Researcher: The target is a bacterial protein containing a transcription elongation factor GreA/GreB C-terminal domain.

Target sequence: MDKRKVVERIQEYLAAELKAASTSSSPDAEQAAAELSRLQLMYRFLPIRELGAEDVVCPAALVELQFGAARAFYFIAPQGGGLITEVDGHPVQVLTPRSPIGEALMGRRVGDRVQVQTRGGVREYMVLSIR

Starting nanobody, numbered sequentially: QVQLQESGGGLVQPGGSLRLSCAASGSISKFNLMGWYRQAPGKQREQVATIYRKFSPLYADSVKGRFTISRDNAKNTVYLQMNSLKPEDTAVYYCNAIWTDDDGVVEVSWGQGTQVTVSS

This is the structural model for those sequences.
Amino acid sequence: MDKRKVVERIQEYLAAELKAASTSSSPDAEQAAAELSRLQLMYRFLPIRELGAEDVVCPAALVELQFGAARAFYFIAPQGGGLITEVDGHPVQVLTPRSPIGEALMGRRVGDRVQVQTRGGVREYMVLSIR
Amino acid sequence: QVQLQESGGGLVQPGGSLRLSCAASGSISKFNLMGWYRQAPGKQREQVATIYRKFSPLYADSVKGRFTISRDNAKNTVYLQMNSLKPEDTAVYYCNAIWTDDDGVVEVSWGQGTQVTVSS
């Protein structure tokens, strides 16, 4: 999973949504377009740097988690969040530091175990990689 | 376990059209997204079109204006309408679906693929 492709994918979605919103003149569409433009600008100037085993989970990190036999990729966006997207068919969840999983992950290192409260109970993840 | 089955592939002349179908074994209303991907011989699999529950569809640049993705929740099926086909569209086309279960675990399912061949 390439972090630069993840960011690129998110920007493609924002651009498409902004174009769709701009074809409407309703007040709701104008407010949505303003928010989308703000997020698009944030991503355009977001510093993307390579992280590794010595780094901690932080904003703009791409984090791989393990839960049982399953693996999941999470991109920690400074703002926005709530998008489930993909790169080449591989799922990526876009979260913020204020989300339940994001809060549990911030400051963690590769090899850490984190617990997140879900509707089905407490779920334990292990941090496999930070990029 | 969600099963996906592609259909509608075949041989077509340049400039022709095909409509691919991806039928799911269960309700597609729960999916966060479904997509079409293609793989030509000797190339990496690439995204073609993605349809979201909440967002506008996203297309690869090479197919914009020629391909349209759509869904029919009543038939649990996603379609790819392919118009103005070119030889470079020749590939095996795969459908997938991505969703989050009630516990926040992301699930993915892939179909087996359908061949599209564009040649004279």
């Amino acid at each position: 999973m390439d972090k630069r492709k993840v960011v690129e994918r998110i920007q493609e979605y924002l651009a498409a949504e902004l174009k769709a919103a701009s074809t409407s003149s309703s007040p709701d569409a104008e407010q949505a377009a303003a928010e989308l433009s703000r997020l698009q600008l944030m991503y355009r100037f977001l510093p993307i740097r390579e992280l590794g085993a010595e780094d901690v989970v932080c904003p703009a990190a791409l984090v791989e988690l393990q839960f049982g036999a399953a693996r999941a990729f999470y991109f920690i966006a400074p703002q926005g969040g709530g998008l489930i997207t993909e790169v080449d068919g591989h799922p990526v969840q876009v979260l913020t530091p204020r989300s339940p999983i994001g809060e549990a992950l911030m400051g963690r290192r590769v090899g850490d175990r984190v617990q997140v409260q879900t509707r089905g109970g407490v779920r334990e993840y292990m941090v496999l990689s930070i990029r | 376990q969600v099963q996906l089955q592609e259909s509608g592939g075949g041989l077509v002349q340049p400039g022709g059209s095909l409509r691919l179908s991806c039928a799911a074994s269960g309700s597609i209303s729960k999916f966060n997204l479904m997509g079409w991907y293609r793989q030509a011989p000797g190339k990496q699999r690439e995204q073609v079109a993605t349809i979201y529950r909440k967002f506008s569809p996203l297309y690869a640049d090479s197919v914009k204006g020629r391909f349209t993705i759509s869904r029919d929740n009543a038939k649990n099926t996603v379609y790819l309408q392919m118009n103005s086909l070119k030889p470079e569209d020749t590939a095996v086309y795969y459908c997938n679906a991505i969703w989050t279960d009630d516990d926040g675990v992301v699930e993915v399912s892939w179909g087996q693929g359908t061949q599209v061949t564009v040649s004279s």

Modeller: All structures and outcomes here come from prediction, with no binding measured.

Researcher: The nanobody's N96, in CDR3, hydrogen-bonds to the backbone of target G89. Is the N96D mutant predicted to bind less well than the starting design?

Modeller: Yes, far less well, with no reliable placement on the target. Aspartate cannot donate a hydrogen bond as the amide can, and nearby target E86 may repel it.

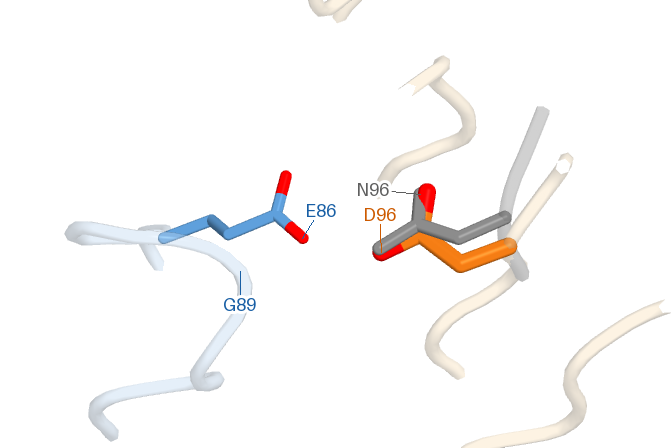
N96D near target E86 and G89, with old side chains gray, new ones orange and target residues blue. Each close-up shows one of several predicted models, with close polar atoms joined by dashes; the text goes by what most predictions agree on, which may be fewer bonds.

Researcher: Next come S56G, L58R and D103I. In CDR2, S56 hydrogen-bonds to E17 on the target's helix, and L58 rests against target E12 and Y13. In CDR3, D103 forms a salt bridge with target R123. How would you categorise the predicted effect?

Modeller: Strongly affinity-reducing. No convincing complex emerges. Losing the salt bridge could contribute, but the mutations cannot be separated.

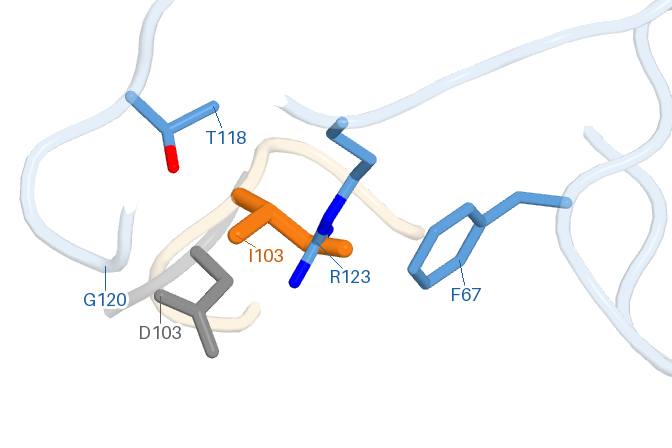
D103I overlaid on the earlier pose, near target F67, T118, G120 and R123.

Researcher: Does combining L58F, I98R and G104L gain or lose predicted affinity? L58 meets the target's helix, while in CDR3, I98 lies against target P91 and G104 grazes target Y74, Q93 and R123.

Modeller: It loses a great deal, and its position is uncertain. All the replacements are bigger, so crowding is plausible.

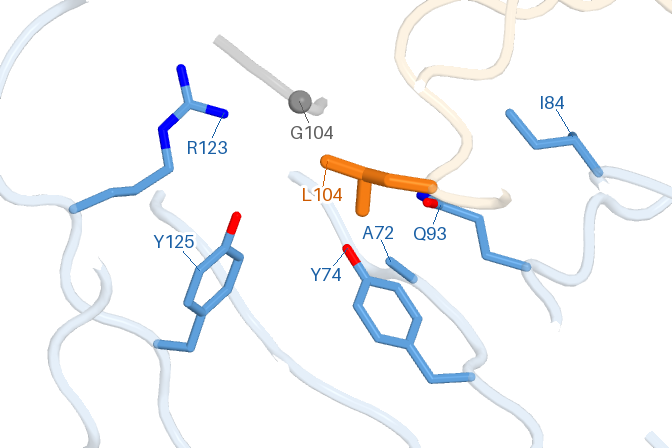
G104L overlaid on the earlier pose, near target Y74, Q93 and R123.

Researcher: I98V alone shortens the side chain touching target P91. Is this mutant expected to bind less well?

Modeller: Yes, far less well, without a dependable binding mode. Isoleucine's extra carbon may be needed to fill the space beside the proline ring.

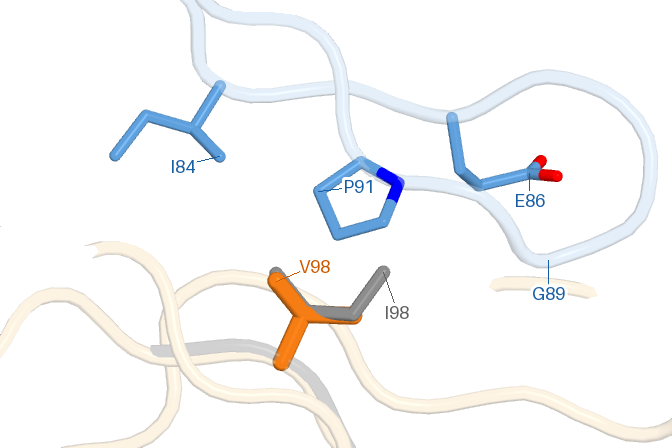
I98V overlaid on the earlier pose, near target I84, E86, G89 and P91.

Researcher: Categorise the prediction for N96A, D103G and G104L. The old residues respectively bond to target G89, pair with target R123 and skim target Q93.

Modeller: Strongly affinity-reducing, with no trustworthy pose. Polar anchors disappear as bulk is added, and any of these changes could be responsible.

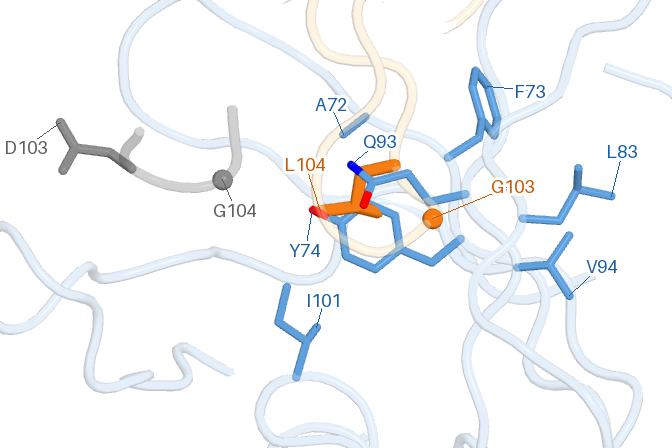
G104L and D103G overlaid on the earlier pose, near target A72, Y74 and Q93.

Researcher: What about T50V, D102F and V105I? T50, in CDR2, brushes target Y13 and E86. In CDR3, D102's backbone bonds to target R119, and V105 contacts target F67 and R123. Is predicted affinity gained or lost?

Modeller: Lost, by a wide margin. The complex is too uncertain for contacts to explain why.

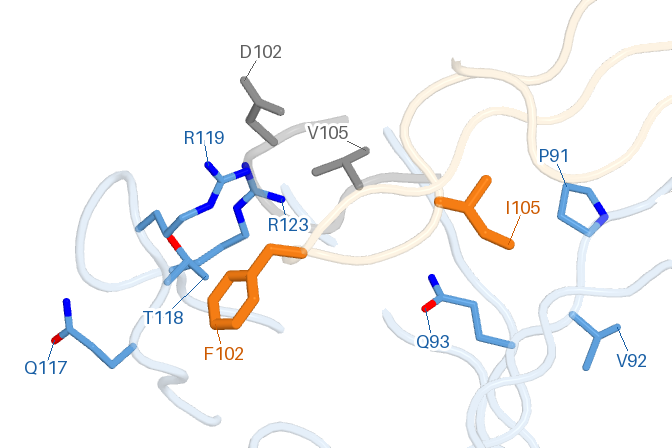
V105I and D102F overlaid on the earlier pose, near target Q93, R119 and R123.

Researcher: N96T puts a hydroxyl in place of the amide that bonds to target G89. Is modelled binding weaker?

Modeller: Yes, far weaker, with no settled pose. Threonine is uncharged, so repulsion cannot explain every loss here. Asparagine's reach and hydrogen-bonding geometry probably matter.

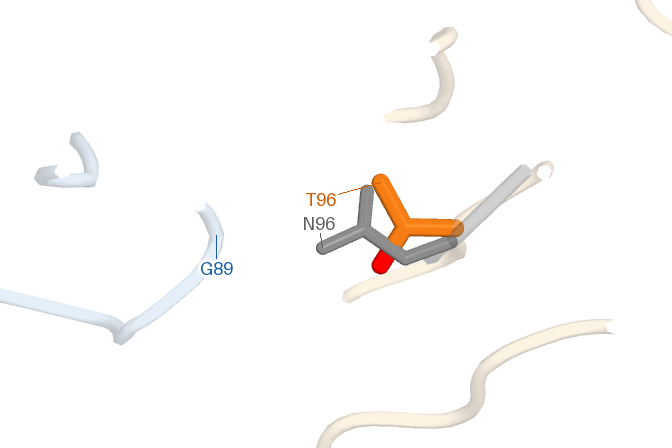
N96T overlaid on the earlier pose, near target G89.

Researcher: V106A trims a CDR3 residue lying against target P91 and Q93. Which category does the prediction fall in?

Modeller: Affinity-enhancing, making this the best design so far. A106 keeps those contacts, and the backbones of both A106 and G104 now hydrogen-bond to target Q93. The smaller side chain probably lets the loop settle closer to the target's strand.

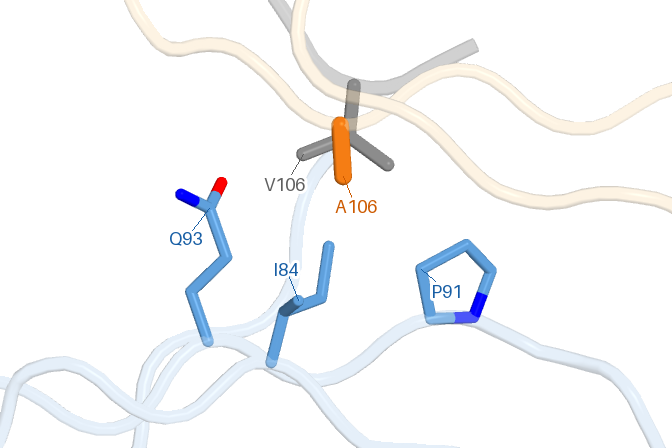
V106A beside target I84, P91 and Q93.

Researcher: With A106 kept, does G104E gain or lose predicted affinity? G104's backbone bonds to target Q93.

Modeller: It loses heavily. E104 forms a salt bridge with target R123 and the nanobody's V105 reaches target A72, but the Q93 bond goes, as does D103's packing against R123. The loop may need glycine's small size or flexibility more than another charge pair.

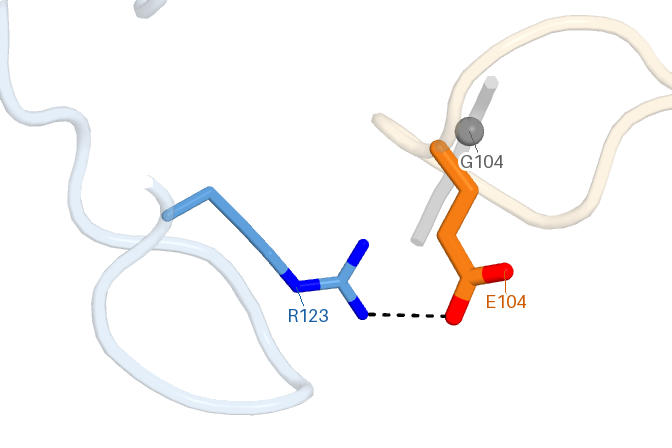
G104E beside target R123.

Researcher: Take F55V, S56N and G104P. In CDR2, F55 leans on target Y13 and E17, and S56 bonds to that glutamate, while G104 bonds to target Q93. Is predicted binding weaker than for the best design so far?

Modeller: Yes, far weaker, with no credible placement. Proline restricts the backbone and lacks an amide hydrogen, though the CDR2 mutations may also contribute.

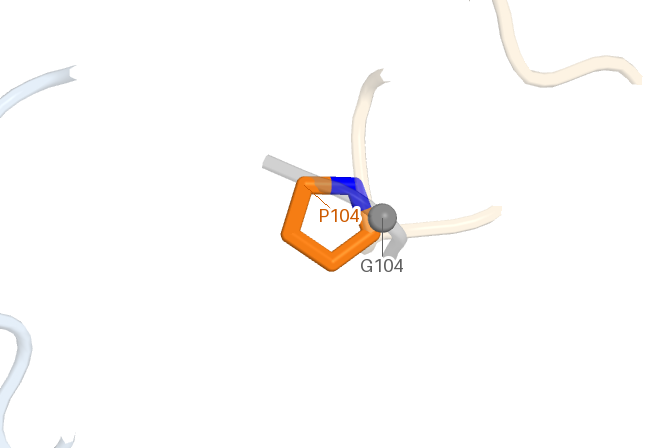
G104P overlaid on the earlier pose, with no target residue close enough to draw.

Researcher: Categorise the expected effect of T50K, Y52H and A106Y. T50 grazes target E86, Y52 in CDR2 hydrogen-bonds to target T85, and A106 sits against target P91 and Q93.

Modeller: Strongly affinity-reducing, and the pose is unreliable. Tyrosine may crowd a site that favors alanine over valine, but its effect is not isolated.

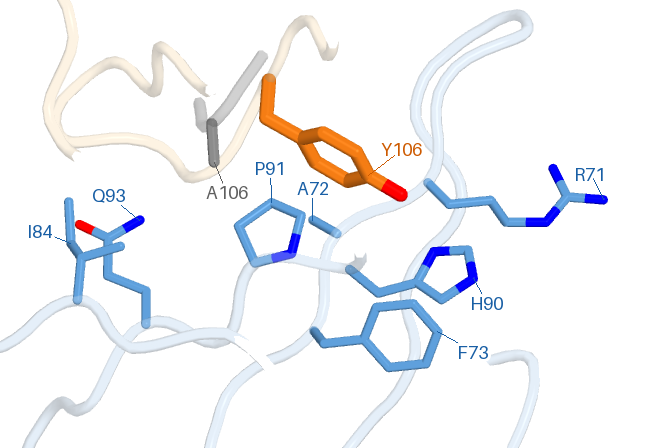
A106Y near target I84, P91 and Q93.

Researcher: S56H replaces the serine bonded to target E17. Does predicted affinity rise or fall?

Modeller: It falls. H56 touches target A20 and loses the E17 bond, and a new salt bridge from the nanobody's D101 to target R123 does not compensate. The ring may be too bulky this close to the helix.

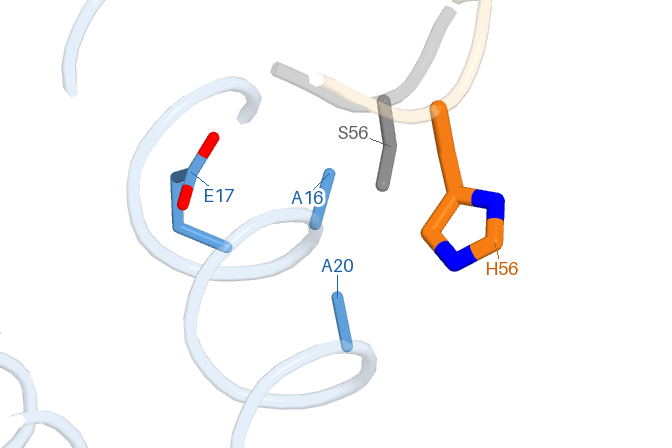
S56H beside target A16, E17 and A20.

Researcher: D103Q neutralises the residue paired with target R123. Is it expected to bind less well?

Modeller: Yes, less well. Q103 still touches the arginine, but the salt bridge is gone, along with A106's backbone bond to target Q93. The charge pair may help hold the loop in place.

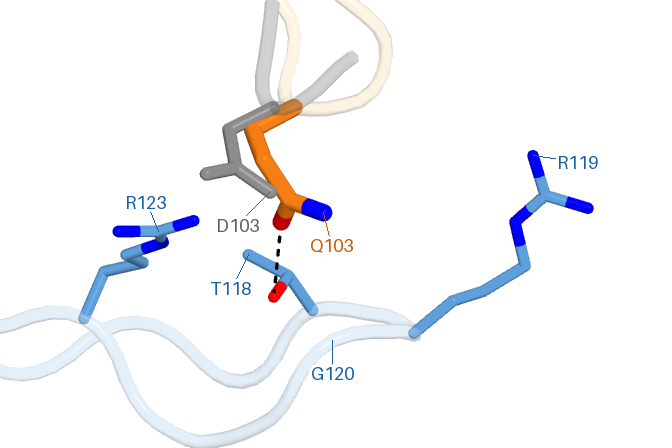
D103Q near target T118, R119, G120 and R123.

Researcher: Categorise the prediction for L33Q, S56Q and D103P. L33, in CDR1, lies against target T85 and E86, S56 bonds to target E17, and D103 pairs with target R123.

Modeller: Strongly affinity-reducing, with no clear binding mode. Removing D103's charge is again a suspect, though the other mutations could matter as much.

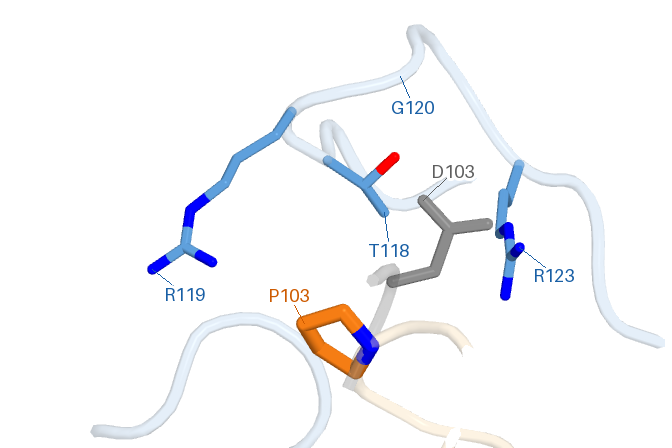
D103P near target T118, R119, G120 and R123.

Researcher: In CDR3, T100 touches target I84 and V105 touches target F67. Does T100L with V105I gain or lose predicted affinity?

Modeller: It gains, becoming the best design so far. L100 stays against target I84, while I105 shifts to target Y125. Larger nonpolar side chains probably cover these hydrophobic strand residues better, although neither mutation can be credited alone.

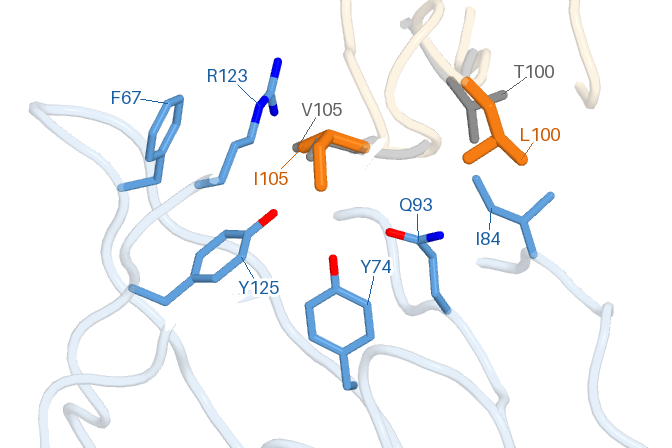
V105I and T100L near target F67, I84 and Y125.

Researcher: From that design, consider N32T, G104V and I105V. N32, in CDR1, contacts target I84, G104 bonds to target Q93, and I105 meets target Y125. Is modelled binding weaker?

Modeller: Yes, far weaker, and the placement is doubtful. This fits a need for glycine at 104, without isolating it.

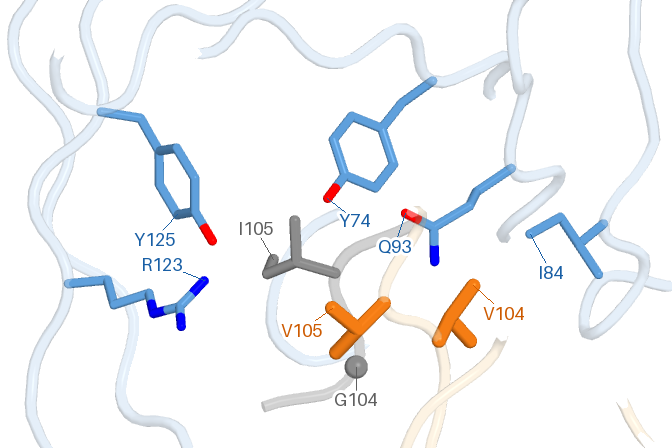
I105V and G104V overlaid on the earlier pose, near target Y74, Q93 and Y125.

Researcher: Categorise the prediction for F55L with I98T. F55 contacts target Y13 and E17, and I98 contacts target E86 and P91.

Modeller: Strongly affinity-reducing. L55 keeps its partners, but T98 moves to target I84. The nanobody's Y52 picks up target L83, while its framework Y37 leaves target D88 and G89, and S56 loses its backbone bond to target E17. Given I98V, shortening residue 98 is the likelier cause.

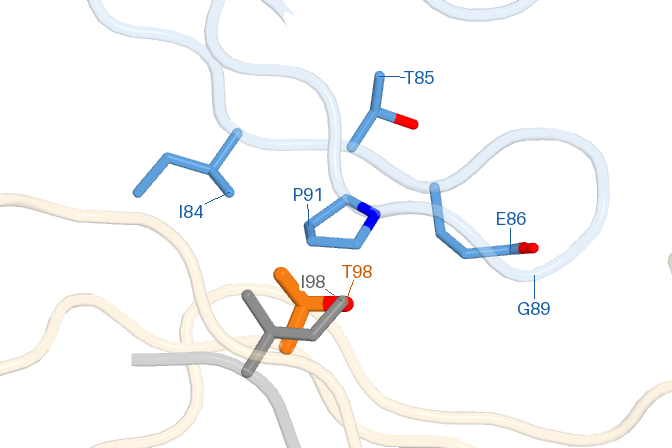
I98T near target I84, E86 and P91.

Researcher: In CDR2, K54 and P57 have no consistent target contact, and S56's backbone bonds to target E17. Do K54G, S56G and P57T gain or lose predicted affinity?

Modeller: They gain, and are carried forward. Both glycines bond to target E17 through their backbones, and T57 brushes target A16. The nanobody's Y52 gains target A16 and its L33 gains target E86. F55 leaves the helix, and Y37 takes over from N96 in bonding to target G89. A more flexible loop may fit the helix better, but the credit belongs to the combination.

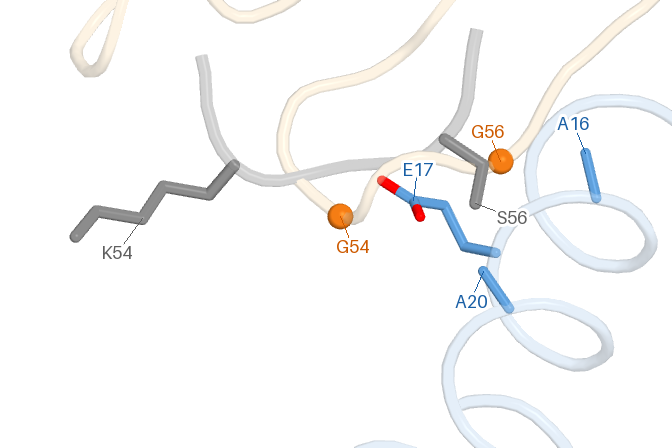
S56G and K54G near target A16, E17 and A20.

Researcher: Which design is best overall?

Modeller: That one, carrying K54G, S56G, P57T, T100L, V105I and V106A. It is predicted to bind far better than the start, with a confidently modelled interface.

Final sequence: QVQLQESGGGLVQPGGSLRLSCAASGSISKFNLMGWYRQAPGKQREQVATIYRGFGTLYADSVKGRFTISRDNAKNTVYLQMNSLKPEDTAVYYCNAIWLDDDGIAEVSWGQGTQVTVSS

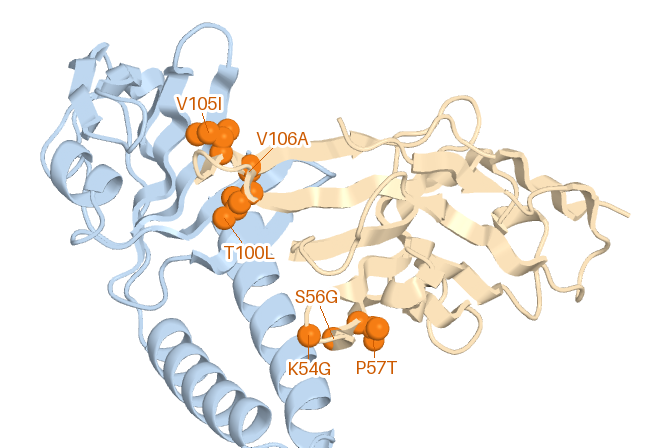
The final complex, with the target pale blue, the nanobody pale orange and changed side chains as orange spheres.

Researcher: What does this target want from a binder?

Modeller: Along the target's strands, the predictions favor well-fitted nonpolar side chains: I98 against target P91, L100 against target I84, and I105, which ends up against target F67. Small G104 and A106 appear to let the backbone reach target Q93, while D103 supplies the negative charge for target R123.

Polar anchors also feature, with the nanobody's Y37 and N96 both bonding to target E86 in the final design. At the target's helix, the predictions favor glycines at 54 and 56 offering their backbones to E17, with Y52 and L58 lying alongside.

They disfavor replacing N96, shortening I98, neutralising D103, or adding bulk at 56, 104 or 106. A new salt bridge need not make up for a lost backbone bond.